Researcher: The target is inorganic pyrophosphatase.

Target sequence: MDPVKDLPAQPKPETVLVFVEVPKGCPIKYEWDKDLGVMAVDRYIYSPIFYPGDYGLVPQTHCNDGDPLDCIVLVSAAGYPGTVVECRPVAVMRMDDEKGGDDKIVAVPVKDPRFAHIRDLKDIPEHTVKEITHFFEVYKALEPKKWVKVKDWGNAELAMKILKQSMELYKRMEK

Starting binder sequence: MSPREEIRDILLEILQALSKVNREMMEKWSDGGGDPEYEEEMVSSVKAYRKVQKALRKVERAMS

Folding the sequences together gives this model.
Amino acid sequence: MDPVKDLPAQPKPETVLVFVEVPKGCPIKYEWDKDLGVMAVDRYIYSPIFYPGDYGLVPQTHCNDGDPLDCIVLVSAAGYPGTVVECRPVAVMRMDDEKGGDDKIVAVPVKDPRFAHIRDLKDIPEHTVKEITHFFEVYKALEPKKWVKVKDWGNAELAMKILKQSMELYKRMEK
Amino acid sequence: MSPREEIRDILLEILQALSKVNREMMEKWSDGGGDPEYEEEMVSSVKAYRKVQKALRKVERAMS
């Protein structure tokens, strides 16, 4: 089973599946290894900092870099690498890094009532926005020639537009 | 600067340029409802990004 190919991006029109690779609080970047068919360690984060949410990919998507669309999931408790969570997109963090554009969807778990009140960017606590922004701007700063600049945050409508674009690109690149 | 560092820096410059082109083509393609005019070029350019990124990873591993 290949989670990028075999899982649907959207089980419902307003939700997405996120294949969790890195759990909240983890300083290790886990990644799905397509060739081995398991979760593997990609690298250890050089900075004494941790992921501020569960982090993973949306199945059946490609972005401008040919990789799946990334998503950070606001969670009350850390998940496990290799699990799937049905989420509602609520924002997008627009960013660039040394390799170009690398936007991140921000979403909440649809089945966790603790996040039922978060439906759009304005509903996300201000400090949570700051923590996510800070994490990505800093987490690879100790790696040579690597940097991140967060440009802006977009609302749920923009997040869904970017999701649809990435799903269409995937369909075209796969055939 | 070593030859590998020079190559790494060149590959990063190419990735930045491809990323800008790919973003612009995706926006035009999306705004036109999947306009076939840009589809072939966009897919080719995104595939080029992936190839250059693979080359960068090989250079970085060789520097480790």
């Amino acid at each position: 089973m290949d989670p990028v190919k075999d899982l649907p991006a959207q089980p419902k029109p307003e939700t997405v599946l996120v294949f969790v690779e890195v759990p909240k609080g983890c300083p290790i970047k886990y990644e799905w290894d397509k060739d081995l068919g398991v979760m593997a360690v990609d690298r250890y984060i050089y900075s004494p900092i941790f992921y501020p949410g569960d982090y993973g990919l949306v199945p059946q998507t490609h972005c401008n870099d040919g990789d799946p669309l990334d998503c950070i999931v606001l969670v009350s408790a850390a998940g496990y690498p290799g699990t799937v969570v049905e989420c509602r997109p609520v924002a997008v963090m627009r960013m660039d890094d040394e390799k170009g554009g690398d936007d991140k969807i921000v979403a909440v778990p649809v089945k966790d009532p603790r996040f039922a009140h978060i439906r759009d960017l304005k509903d996300i606590p201000e400090h949570t926005v700051k923590e996510i922004t800070h994490f990505f701007e800093v987490y690879k700063a100790l790696e040579p020639k690597k940097w991140v600049k967060v440009k802006d945050w977009g609302n749920a409508e923009l997040a869904m537009k970017i999701l649809k674009q990435s799903m269409e690109l995937y369909k075209r690149m796969e055939k | 600067m070593s030859p590998r560092e020079e190559i790494r820096d060149i590959l990063l410059e190419i990735l930045q340029a491809l990323s800008k082109v790919n973003r612009e083509m995706m926006e035009k393609w999306s705004d036109g409802g999947g306009d076939p005019e840009y589809e072939e070029e966009m897919v080719s350019s995104v595939k080029a990004y992936r190839k250059v990124q693979k080359a960068l990873r090989k250079v970085e591993r060789a520097m480790s």

Modeller: All structures and outcomes here are model-based predictions, and none has been tested experimentally.

Researcher: Lys47, in the binder's second helix, only grazes the target's Met173. If we introduce K47R, should we expect the binder to improve?

Modeller: No, expect no meaningful change. Arg47 hydrogen-bonds to the backbone of Met173, but binder Arg23 loses touch with target Gly101. The new bond apparently adds little, and the starting sequence remains the working design.

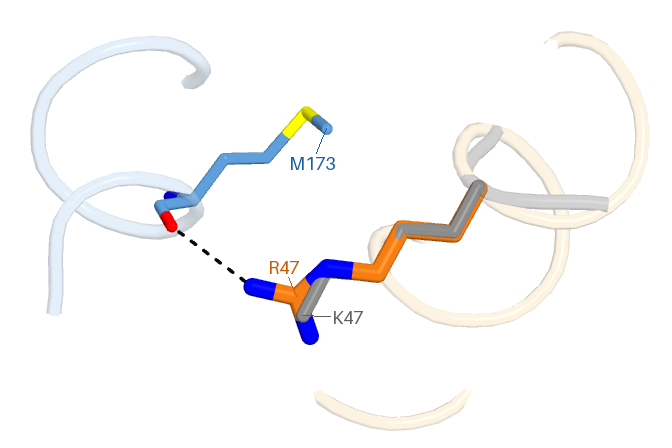
K47R beside target Met173, with the old side chain gray, the new one orange and target residues blue. In every panel, a dashed line is a polar contact in that particular model; the text goes by what most predictions agree on, which may be fewer bonds.

Researcher: In the binder's first helix, Gln16 hydrogen-bonds to the backbone of target Asp97 and Glu98. Arg23 forms salt bridges with Asp96 and Asp103, touches Asn64, Met95 and Gly101, and sits near the like-charged Lys151. Does Q16R/R23M gain or lose affinity?

Modeller: It gains predicted affinity and becomes the working design. Arg16 keeps the backbone bond to Glu98 and lies along Glu98 and Lys99. Met23 rests only on Asn64, giving up the salt bridges but also the nearby like charge. Arginine may suit the acidic loop, and methionine may be easier to bury, but neither substitution can be credited alone.

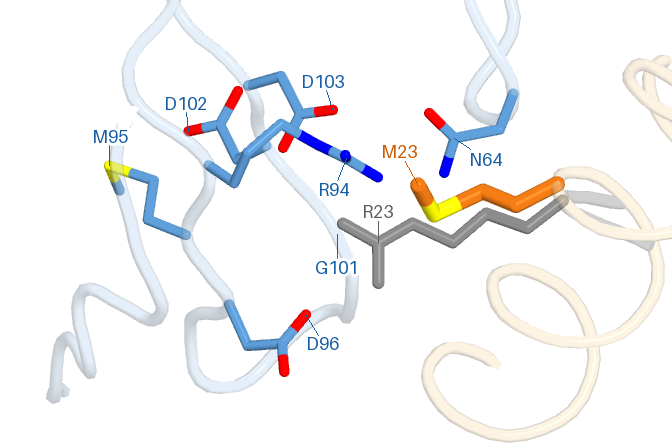
R23M with target Asn64, Met95, Asp96, Gly101 and Asp103.

Researcher: Binder Arg16 now runs along the target's Glu98 and Lys99. What is the expected affinity change for R16S?

Modeller: A decrease. Ser16 only skims Glu98, Lys99 and Gly100, and the backbone hydrogen bond is gone. Serine is probably too short to cover this loop, so Arg16 stays.

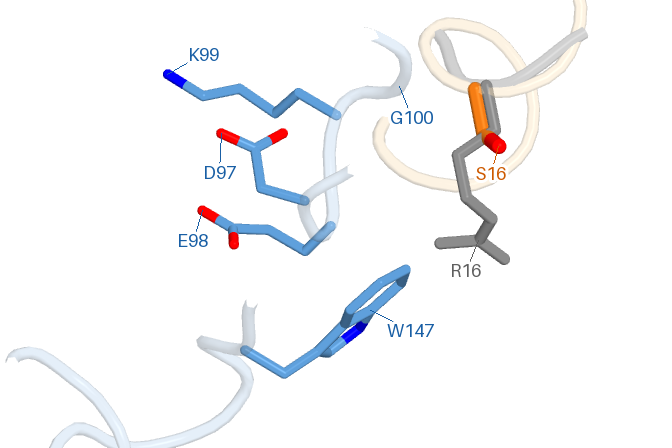
R16S beside the target loop from Asp97 to Gly100, and Trp147.

Researcher: On the second helix, Val43 touches target Met173, while Gln53 brushes Asp65, Asp67 and Lys99. True or false: V43I/Q53N would outperform the working design.

Modeller: True, it is predicted to, and both substitutions carry forward. Ile43 reaches Arg172 as well as Met173, and Asn53 hydrogen-bonds to Lys99. Fuller nonpolar packing or the better-placed amide could be responsible. The gain comes even though binder Asp31 loses its salt bridge with target Lys161 and binder Arg57 nears the like-charged Lys99.

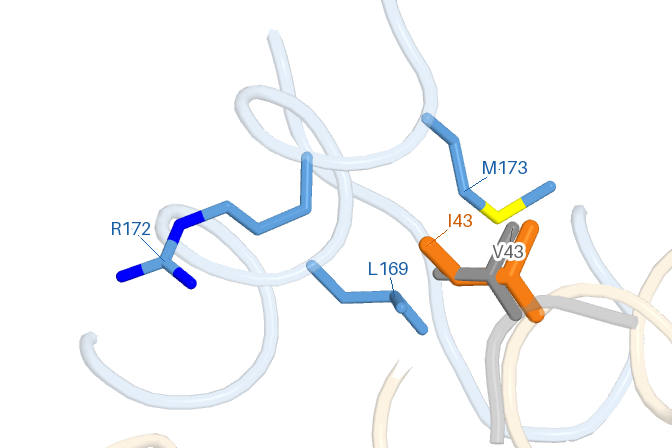
V43I with target Leu169, Arg172 and Met173.

Researcher: Back to Arg16 and its hold on target Glu98 and Lys99. Should we expect R16H to improve the binder?

Modeller: No, expect a decline. His16 hydrogen-bonds to Asp96 and the Asp97 backbone, and leans against Gly100 and Trp147. It leaves Glu98 and Lys99, however, and the new partners apparently cannot replace arginine's reach and charge.

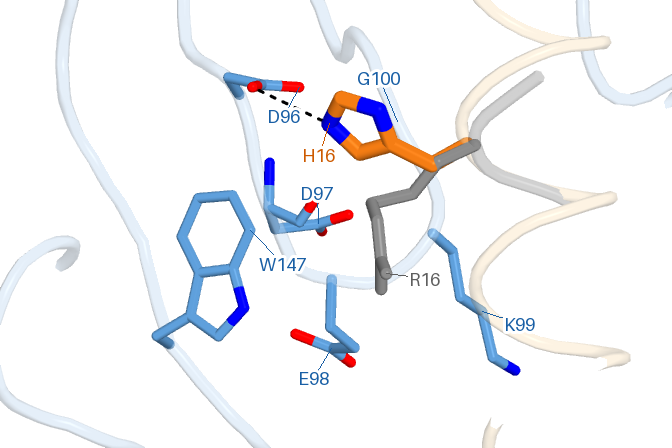
R16H with the target loop from Asp96 to Gly100, and Trp147.

Researcher: Binder Asn22, in the first helix, sits against target Asn64 and hydrogen-bonds to its backbone. Asp31 has no consistent partner. Does N22Y/D31Y gain or lose affinity?

Modeller: It is predicted to lose affinity. Tyr22 touches Asn64 and Leu169 without the backbone bond, while Tyr31 hydrogen-bonds to Lys161. Binder Met23 and Met26 both come away from Asn64, so the ring at 22 may crowd that spot, though Tyr31 could contribute to the loss.

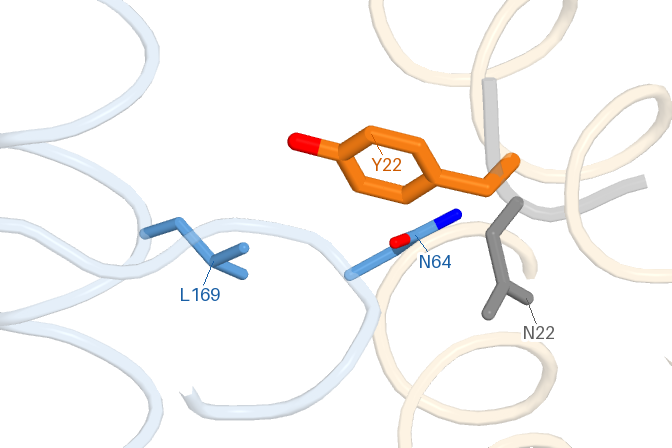
N22Y with target Asn64 and Leu169.

Researcher: Met26, also in the first helix, nestles against target Cys63, Asn64 and Leu169. What affinity change is expected for M26I?

Modeller: An increase, and Ile26 joins the working design. It keeps Asn64 and Leu169 and lets go of Cys63, so added contact doesn't explain the gain. A compact, branched side chain may fill the space with less flexibility to lose on binding.

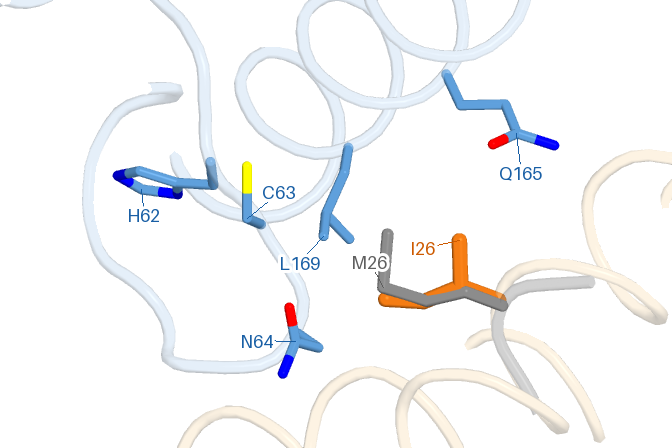
M26I with target Cys63, Asn64, Gln165 and Leu169.

Researcher: Earlier in that helix, Leu12 lies against target Glu98. True or false: L12Y would outperform the working design.

Modeller: False, the two are predicted to tie. Tyr12 extends to Lys99 as well as Glu98, but extra bulk against these flexible, charged side chains seems to bring little. Leu12 stays.

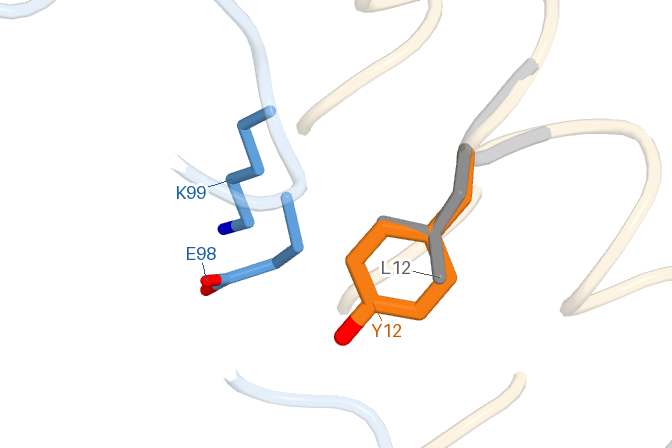
L12Y with target Glu98 and Lys99.

Researcher: Binder Arg16 covers target Glu98 and Lys99, and Ile43 covers Arg172 and Met173. If we introduce R16T/I43A, should we expect an improvement?

Modeller: No, expect a steep decline. Thr16 retains the backbone bond to Glu98 but not the packing, and Ala43 scarcely reaches Met173. Binder Glu27 also loses target Lys161 and Gln165. Shortening side chains at two separate patches probably loosens the fit, though their shares are unknown.

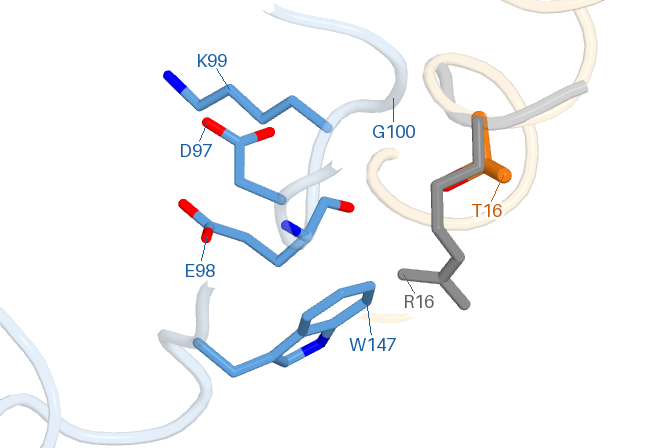
R16T beside the target loop from Asp97 to Gly100, and Trp147.

Researcher: Along the second helix from Ile43 and its contacts with target Arg172 and Met173, Tyr49 rests on Asp65 and hydrogen-bonds to the Lys99 backbone. Does I43K/Y49R gain or lose affinity?

Modeller: It loses a great deal of predicted affinity. Lys43 touches Met173 and bonds to the Arg172 backbone. Arg49 keeps tyrosine's partners and adds a hydrogen bond to Asn64, while binder Ser19 loses its own bond there. Placing positive charges near the target's Arg172 and Lys99, in place of less polar side chains, may outweigh the new bonds.

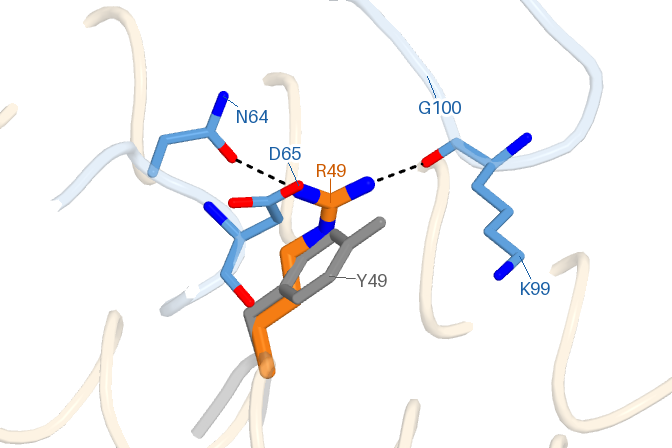
Y49R with target Asn64, Asp65, Lys99 and Gly100.

Researcher: Binder Asn22 bonds to the backbone of target Asn64, and Glu39, in the second helix, forms a salt bridge with Arg172. What is the expected affinity change for N22Y/E39Y?

Modeller: A large decrease. Tyr22 again trades the backbone bond for contact with Leu169, and binder Met23 and Ile26 leave Asn64. Tyr39 touches Glu168 and Arg172 but cannot form a salt bridge. Both losses plausibly matter, although neither is isolated.

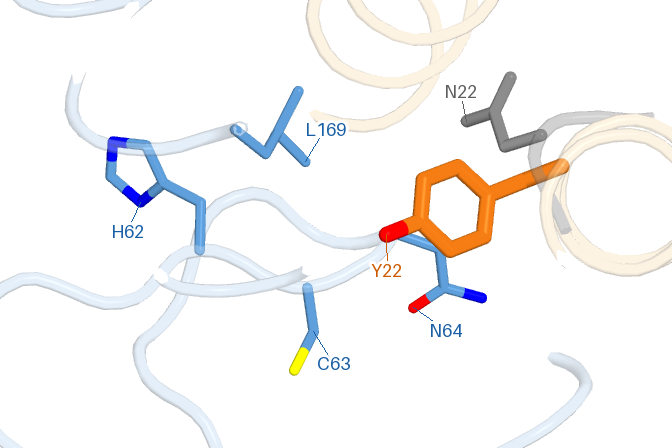
N22Y with target His62, Cys63, Asn64 and Leu169.

Researcher: Arg8, early in the first helix, presses against the like-charged target Lys145, while Tyr49 meets Asp65 and the Lys99 backbone. True or false: R8K/Y49R would outperform the working design.

Modeller: False, it is predicted to underperform badly. Lys8 hardly reaches Lys145, Arg49 keeps tyrosine's partners, and binder Ile26 slips off target Leu169. These changes don't readily explain so large a drop. Y49R appears in both this steep decline and the one with I43K, which suggests, without proving, that the aromatic ring matters.

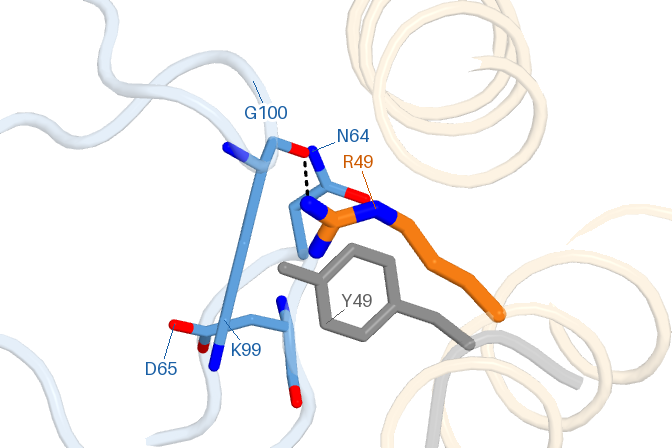
Y49R with target Asn64, Asp65, Lys99 and Gly100.

Researcher: Binder Arg16 and Tyr49 both touch target Lys99, the first also holding Glu98 and the second Asp65. Should we expect R16H/Y49W to improve binding?

Modeller: No, expect a decline. His16 again turns to Asp96, Gly100 and Trp147, keeping Lys99 this time but losing Glu98. Trp49 preserves tyrosine's contacts and also lies against Lys99. R16H alone already causes a predicted decline, so tryptophan may be tolerated, but it offers no rescue.

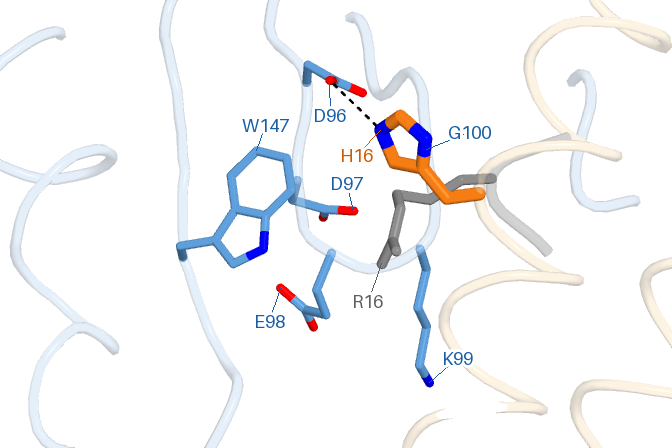
R16H with the target loop from Asp96 to Gly100, and Trp147.

Researcher: Binder Ile26 sits between target Asn64 and Leu169, and Val46, in the second helix, touches Met173. Does I26R/V46T gain or lose affinity?

Modeller: It is predicted to lose heavily. Arg26 hydrogen-bonds to Asn64, Ser166 and the Ile162 backbone, but abandons Leu169. Thr46 still touches Met173. Binder Ser19 and Met23 lose contacts with Asn64, and Glu27 loses its salt bridge with target Lys161. Burying polar groups in place of hydrocarbon probably costs more than the new bonds repay.

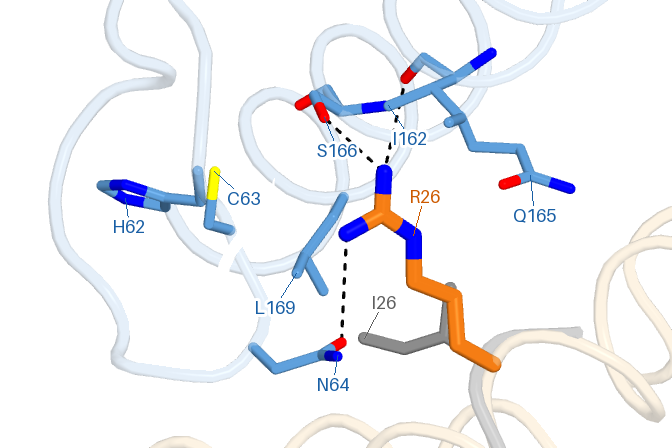
I26R with target Asn64, Ile162, Gln165, Ser166 and Leu169.

Researcher: In the first helix, Leu12 touches target Glu98, and Glu27 has a salt bridge with Lys161 and a hydrogen bond to Gln165. What affinity change is expected for L12K/E27Q?

Modeller: A decrease. Lys12 stays against Glu98 and bonds to the Lys145 backbone. Gln27 keeps the bond to Gln165 but, being neutral, gives up the salt bridge. That is a plausible cause, though the new charge near Lys145 could also hurt.

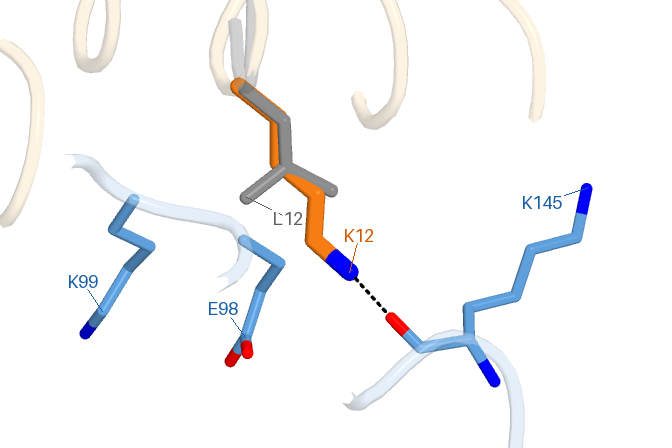
L12K with target Glu98, Lys99 and Lys145.

Researcher: Ser44, in the binder's second helix, makes no lasting contact with the target. True or false: S44A would outperform the working design.

Modeller: False, the predictions have them level. Ala44 has no steady partner either. Alanine generally favors helices, but that yields no visible benefit here, and Ser44 stays.

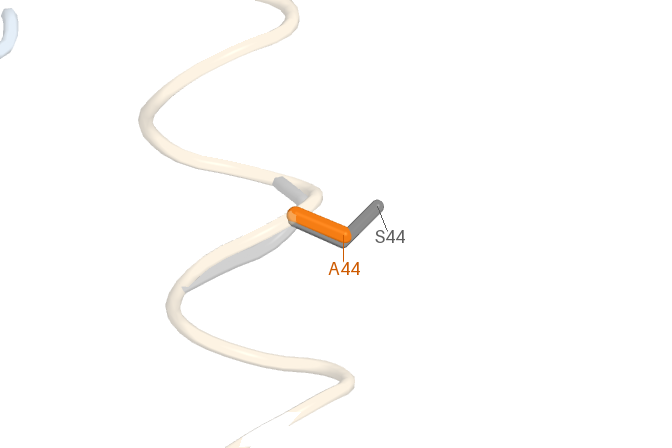
S44A, with no target residue close enough to be drawn.

Researcher: Binder Val46 lies against target Met173. If we introduce V46A, should we expect the binder to improve?

Modeller: No, expect a sharp decline. Ala46 still touches Met173, but binder Trp29 loses target Leu169. Valine's branched side chain probably fills space that supports the surrounding nonpolar patch. That would also fit the decline in the design with Thr46, which is similar in shape but polar.

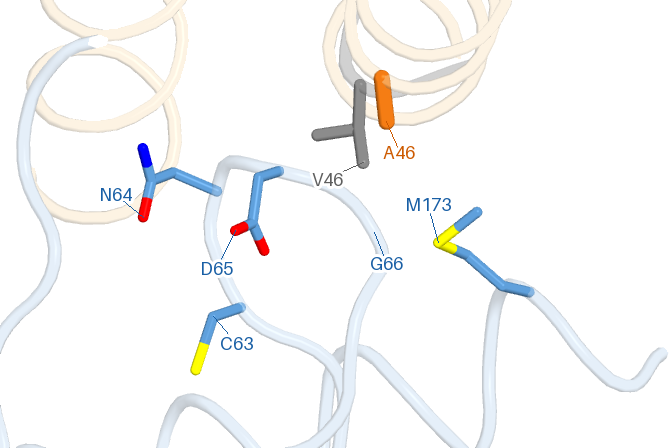
V46A with the target loop from Cys63 to Gly66, and Met173.

Researcher: Ser30, near the end of the first helix, hydrogen-bonds to target Gln165. Gly32, in the binder's loop, has no regular partner. Does S30D/G32S gain or lose affinity?

Modeller: Neither; predicted affinity is conserved. Asp30 keeps the bond to Gln165, and Ser32 finds no partner. Binder Ile26 gains contact with Gln165 while Trp29 loses Leu169. Either small polar side chain seems able to serve at position 30, and the working design stands.

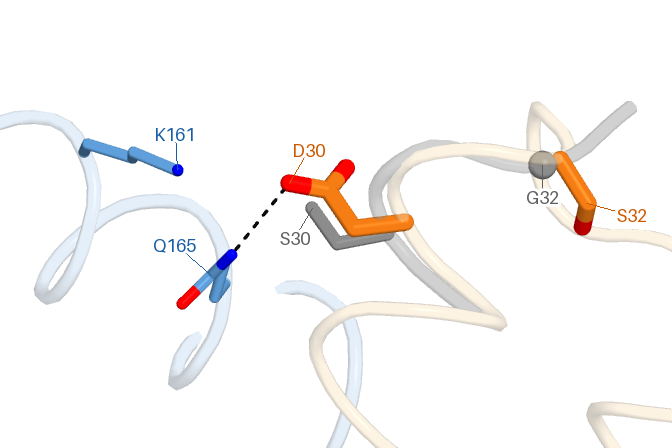
S30D and G32S with target Lys161 and Gln165.

Researcher: Which design is best overall?

Modeller: The one carrying Q16R/R23M/M26I/V43I/Q53N. It is predicted to bind far better than the starting design, and its interface is modelled with confidence.

Final sequence: MSPREEIRDILLEILRALSKVNMEMIEKWSDGGGDPEYEEEMISSVKAYRKVNKALRKVERAMS

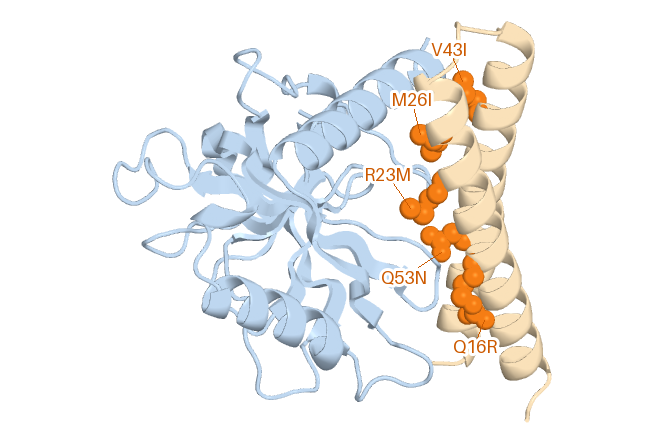
The whole final complex, with the target pale blue, the binder pale orange and the side chains that differ from the start as orange spheres.

Researcher: What does this target want from a binder?

Modeller: The predictions favor branched nonpolar side chains against the target helix bearing Leu169 and Met173: binder Ile26, Ile43 and Val46, accompanied by Trp29 and Met42. Single substitutions support positions 26 and 46, while the evidence for 43 comes from pairs.

At the target loop around Glu98 and Lys99, they favor the long Arg16 over serine or histidine. The best design also has the aromatic Tyr49 and the short amide of Asn53 there. Around target Asn64, it uses Ser19 and Asn22 for hydrogen bonds and Met23 for packing, while acidic Glu27 and Glu39 meet target Lys161 and Arg172. Support for those choices is less direct, coming from paired substitutions or the modelled contacts alone.

The predictions argue against shrinking positions 16 or 46 and, less certainly, against positive charge at 26, 43 or 49, a bulky ring at 22, or removing those acidic side chains. Extra hydrogen bonds seldom appear to repay lost packing here.